Q: What are the two sequences?

A: The target is an HPt domain-containing protein from an unclassified Sphingobium, possibly just one domain of it: MTGVDVRLEQLRLRFLARCQADLVNIRNPSLPMEDLQKIAHRIAGMAGTVGLGTLGDAAFALDQEFRHGKEGHAAQRVLAERFADALEITLERHSPKA

The starting antibody Fv, numbered sequentially along each chain, is: VH: QVQLQESGPGLVKPSETLSLTCTVSGGSISGDLTDWGWIRQPPGKGLEWIGSIDSDGNADYNPSLKSRVTISVDTSKNQFSLKMNSMTAADTAVYYCAREGLLEVEGPLIEVYFAFDYWGQGTLVTVSS VL: QSALTQPPSVSGAPGQRVAISCTGSSANIGPYGDLHWYQQLPRTAPKLLIYGESNRASGVPDRFSGSQSGTSASLVITGLQPEDEADYFCQSFDSNLEETVFGTGTKVTVL

Q: Where does the antibody sit?

A: On a mostly helical, arginine-rich surface. Heavy D60 forms a salt bridge with target R7, heavy D35 and E100 with target R14, and light D34 with target R18. Heavy CDR3 reaches target N25, while light Y32 lies against target R42, G45 and M46. All structures and binding changes here are computed predictions, unconfirmed by measurement.

Q: What does heavy G31->I/L102->M do?

A: It is predicted to impair binding severely, leaving no reliable pose. Neither original residue, in heavy CDR1 or CDR3, touches the target steadily, so contacts don't explain this. Glycine may permit a loop shape that isoleucine cannot adopt.

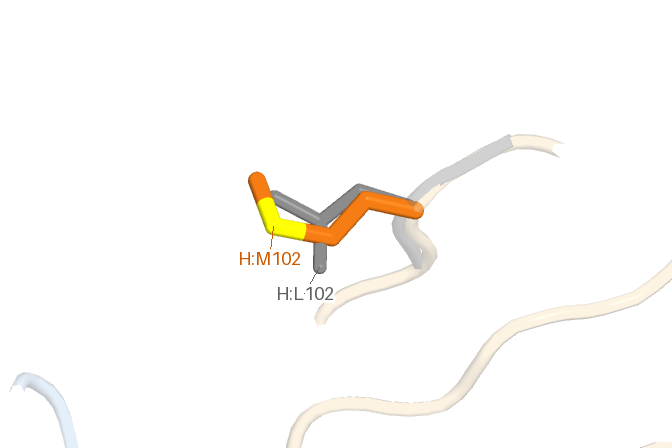
Heavy L102->M is overlaid on the earlier pose, old side chain gray and new orange, with no target residue (blue in these close-ups) near enough to draw. Each close-up shows one of several predicted models, with close polar atoms joined by dashes; the discussion ignores those that don't recur across predictions.

Q: And heavy I110->K/light E98->L?

A: This pair is predicted to improve binding and is carried forward. Heavy K110 gives up isoleucine's packing against target A21 and V24 but keeps the backbone hydrogen bond to target N25. In light CDR3, a glutamate that grazes target R7 becomes a leucine resting on target L8. That hydrophobic match may help, though neither substitution is tested alone.

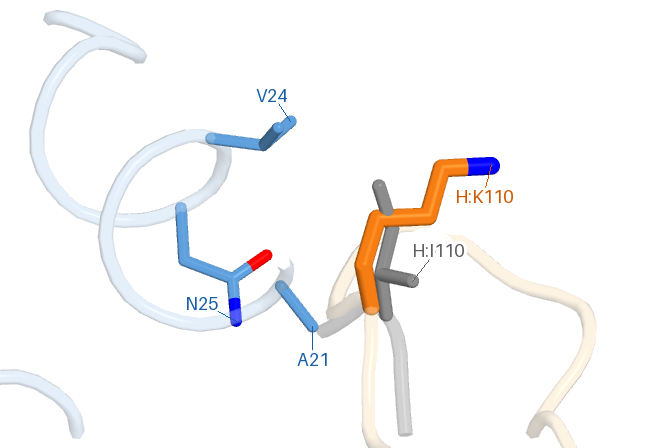
Heavy I110->K is shown with target A21, V24 and N25.

Q: What about heavy E100->G/L109->I?

A: Predicted binding is about the same, so neither is kept. Heavy G100 loses the salt bridge to target R14 but retains the backbone hydrogen bond. Heavy I109 only brushes target N25 and D35, where leucine packs. New packing by heavy L33 and K110 may compensate.

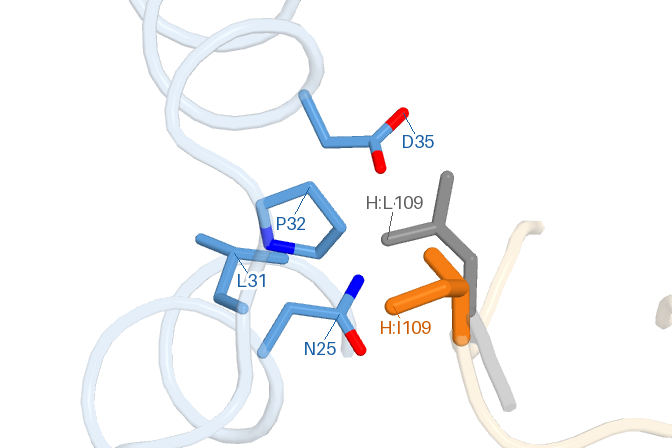
Heavy L109->I is shown with target N25, L31, P32 and D35.

Q: How does heavy Y113->V/light D34->E fare?

A: It is predicted to impair binding. Heavy Y113, in CDR3, lies against target R18 and hydrogen-bonds to target R42, whereas the smaller valine hardly reaches R18. Light E34 keeps its salt bridge to target R18. The lost tyrosine contacts may contribute, as may backbone hydrogen bonds lost at target R14.

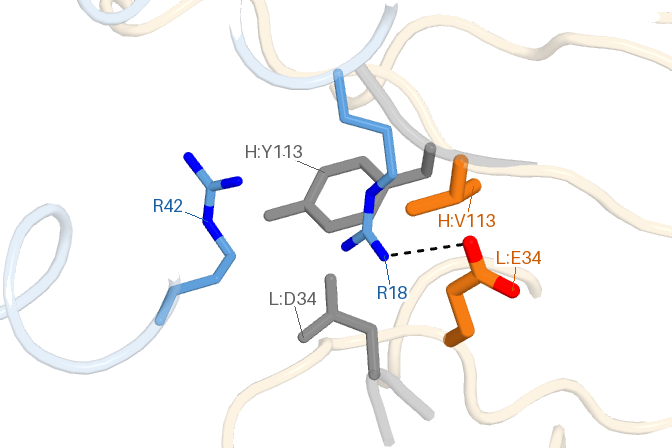
Light D34->E and heavy Y113->V are shown with target R18 and R42.

Q: And heavy T34->I/light E53->N?

A: This is also predicted to impair binding. Heavy position 34 only skims the target, and light 53 makes no steady contact either way. The effect may be indirect, since neighboring heavy L33 and D35 lose hydrogen bonds to target R14 and Q10, respectively.

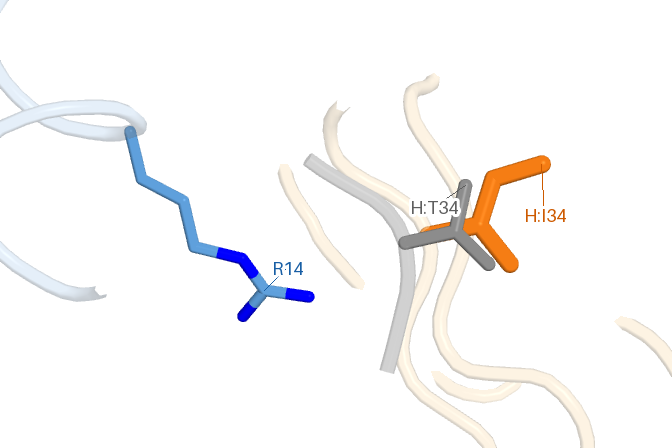
Heavy T34->I is shown with target R14.

Q: What happens with heavy D56->R/light S95->I?

A: The pair is predicted to improve binding and joins the best design so far. In heavy CDR2, the aspartate has no steady contact, but the longer arginine hydrogen-bonds to target Q10. Heavy D32 and L33 add backbone hydrogen bonds there, plausibly securing that glutamine. Light I95 lightly touches target G45, M46 and T49, where serine grazes only M46.

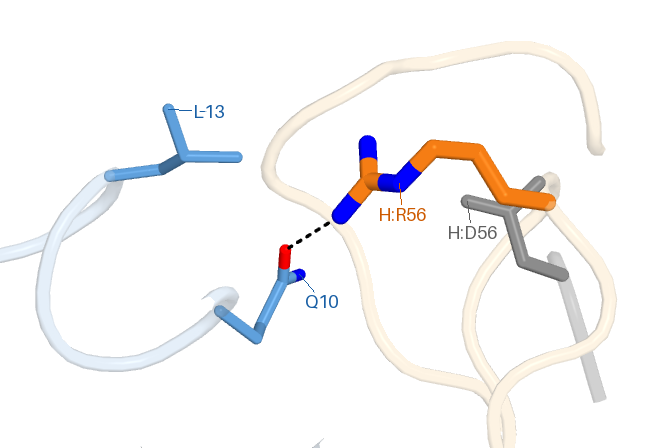
Heavy D56->R is shown with target Q10 and L13.

Q: What of heavy D35->Q/F114->L?

A: It is predicted to impair binding greatly, and no dependable pose emerges. Heavy D35 hydrogen-bonds to target Q10 and pairs with target R14, which heavy F114 also lies against. Removing both a charge and an aromatic ring probably leaves that arginine poorly accommodated.

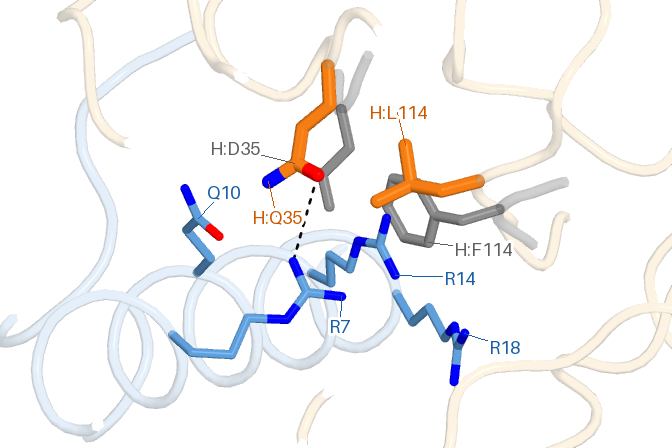
Heavy D35->Q/F114->L is shown with target R7, Q10, R14 and R18.

Q: And light P31->L/L98->G?

A: These are predicted to impair binding sharply. Light P31, in CDR1, sits against target H41 and R42, while leucine makes only glancing contacts. Light G98 has no side chain to meet target L8. Backbone hydrogen bonds to target Q10 vanish too, suggesting a wider disturbance.

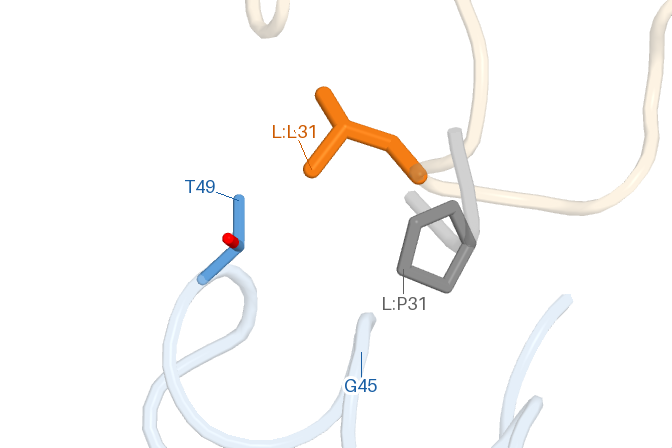
Light P31->L is shown with target G45 and T49, the old binder overlaid on the new pose.

Q: What does heavy E100->D/Y113->F do?

A: It is predicted to improve binding, and both are retained. The shorter heavy D100 keeps the salt bridge and backbone hydrogen bond to target R14. Heavy F113 trades tyrosine's hydrogen bond to target R42 for packing against target R18 and R42. Heavy V112 and F114 also settle against target R18, and heavy E111 switches its salt bridge from target K38 to R42. The loop seems to fit the arginines more closely.

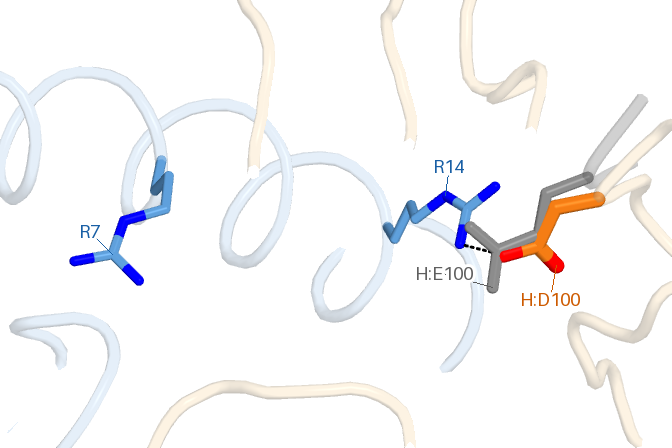
Heavy E100->D is shown with target R7 and R14.

Q: How about heavy L103->K/light G33->N?

A: Predicted binding is essentially unchanged, and the pair is dropped. Heavy position 103 stays clear of the target, and light N33 loses only glycine's faint contacts with target R18 and R42. Heavy E111 and F113 lose their hold on target R42 without evident cost.

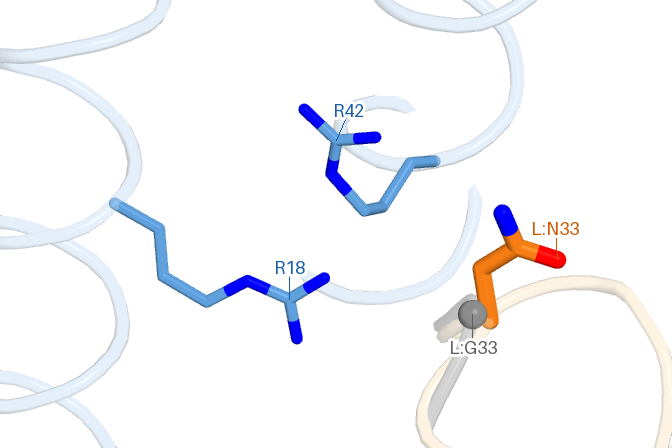
Light G33->N is shown with target R18 and R42.

Q: And heavy L109->R/light G52->R?

A: The pair is predicted to impair binding drastically, with no trustworthy pose. Heavy L109 normally lies against target N25 and D35, and light G52, in CDR2, just reaches target R42. Bulky, positive arginines could crowd either spot, and light R52 may repel target R42.

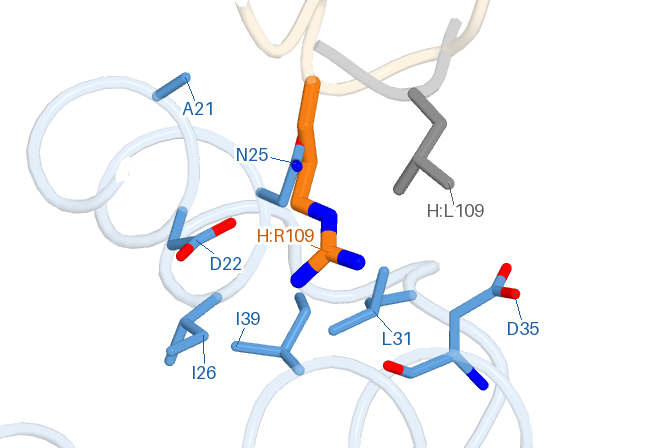
Heavy L109->R is overlaid on the earlier pose, with target A21, D22, N25, I26, L31, D35 and I39.

Q: What comes of heavy D35->E/K110->P?

A: It is predicted to impair binding severely, again without a credible pose. Heavy E35 keeps the charge but may be too long to fit target Q10 and R14. Proline lacks a backbone NH and restricts the loop, which could break heavy 110's hydrogen bond to target N25. Either could be responsible.

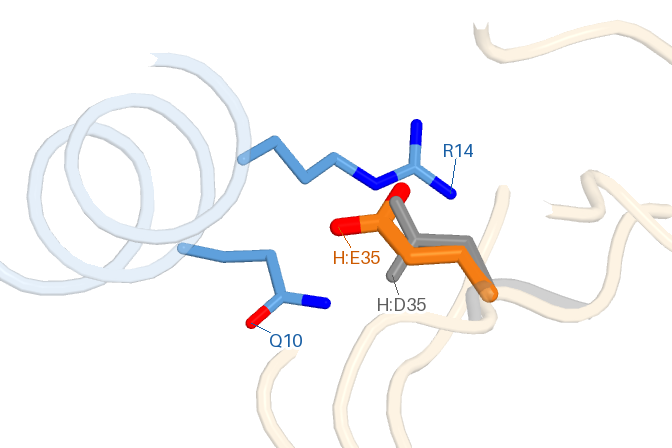
Heavy D35->E is overlaid on the earlier pose, with target Q10 and R14.

Q: And heavy D60->N/V112->E?

A: This design is predicted to impair binding. Neutral heavy N60 still touches target R7 but loses the salt bridge, a plausible cost. Heavy E112 keeps valine's packing and backbone hydrogen bond at target R18, yet its charge earns no new salt bridge.

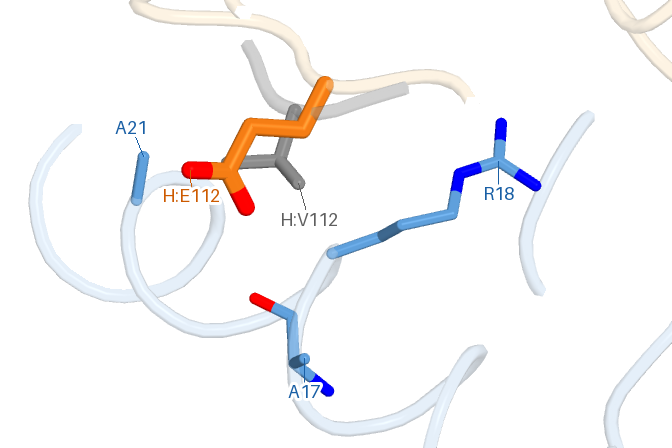
Heavy V112->E is shown with target A17, R18 and A21.

Q: What about heavy L109->V/F113->L?

A: Predicted binding holds roughly level, so neither is adopted. Heavy V109 shifts from target N25 and D35 to target L31. Heavy L113 only grazes target R18, and both salt bridges to target R42 disappear. The new hydrophobic contact may offset these losses.

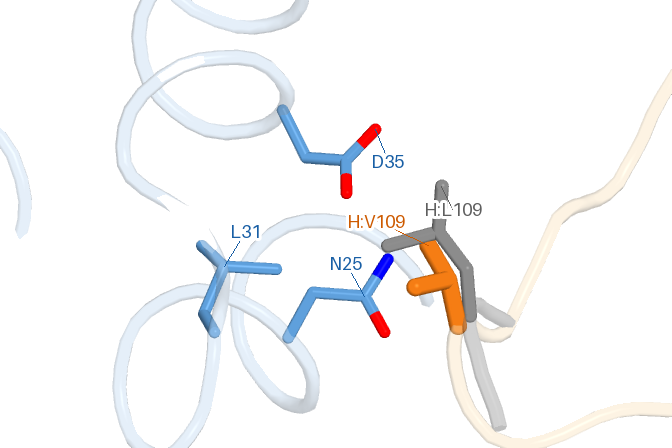
Heavy L109->V is shown with target N25, L31 and D35.

Q: And light Y32->F/D34->S?

A: Together they are predicted to impair binding. Light F32 keeps the backbone hydrogen bond to target R18 and the contact with target M46, but no longer packs against target F15 or R18. Light S34 loses the salt bridge to target R18, so both probably loosen the grip on that arginine.

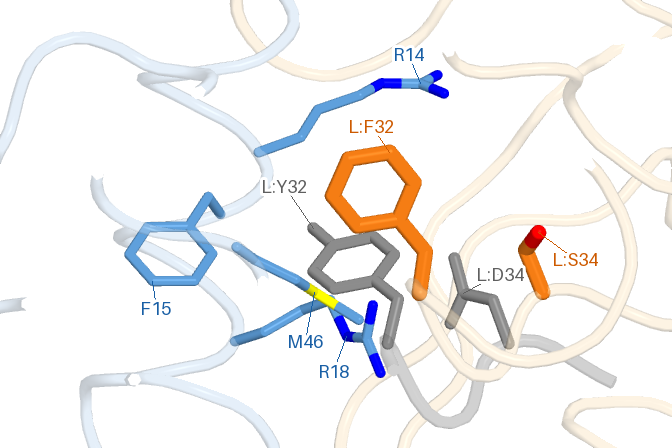
Light Y32->F/D34->S is shown with target R14, F15, R18 and M46.

Q: Which design is best overall?

A: The one combining heavy D56->R/E100->D/I110->K/Y113->F with light S95->I/E98->L. It is predicted to improve binding greatly over the start, with moderate confidence in the modelled interface.

Its sequence is: VH: QVQLQESGPGLVKPSETLSLTCTVSGGSISGDLTDWGWIRQPPGKGLEWIGSIDSRGNADYNPSLKSRVTISVDTSKNQFSLKMNSMTAADTAVYYCARDGLLEVEGPLKEVFFAFDYWGQGTLVTVSS VL: QSALTQPPSVSGAPGQRVAISCTGSSANIGPYGDLHWYQQLPRTAPKLLIYGESNRASGVPDRFSGSQSGTSASLVITGLQPEDEADYFCQSFDINLLETVFGTGTKVTVL

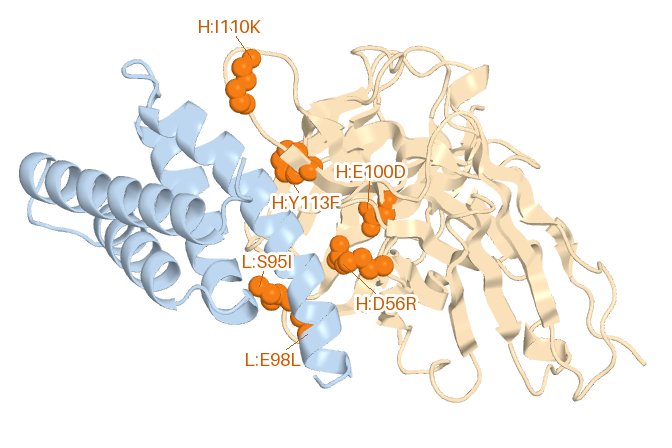
The final complex is shown with the target pale blue, the binder pale orange and side chains that differ from the start as orange spheres.

Q: What does this target want from a binder?

A: Paired substitutions leave individual contributions uncertain, but the predictions favor acidic side chains facing its arginines: heavy D60 at target R7, heavy D35 and D100 at target R14, and light D34 at target R18. Of these, the charge at heavy 100 looks the most dispensable. They also favor aromatic rings against those arginines, at heavy 114 and light 32, and an aromatic or leucine at heavy 113.

Around this core, they favor hydrogen bonds to target Q10 from heavy D35 and R56, a backbone hydrogen bond from heavy 110 to target N25, and hydrophobic side chains at heavy 109 and at light 95 and 98, the latter two meeting target M46 and L8. They argue against replacing heavy D35, neutralizing heavy D60 or light D34, putting proline at heavy 110, or adding bulk at heavy G31 or light G52.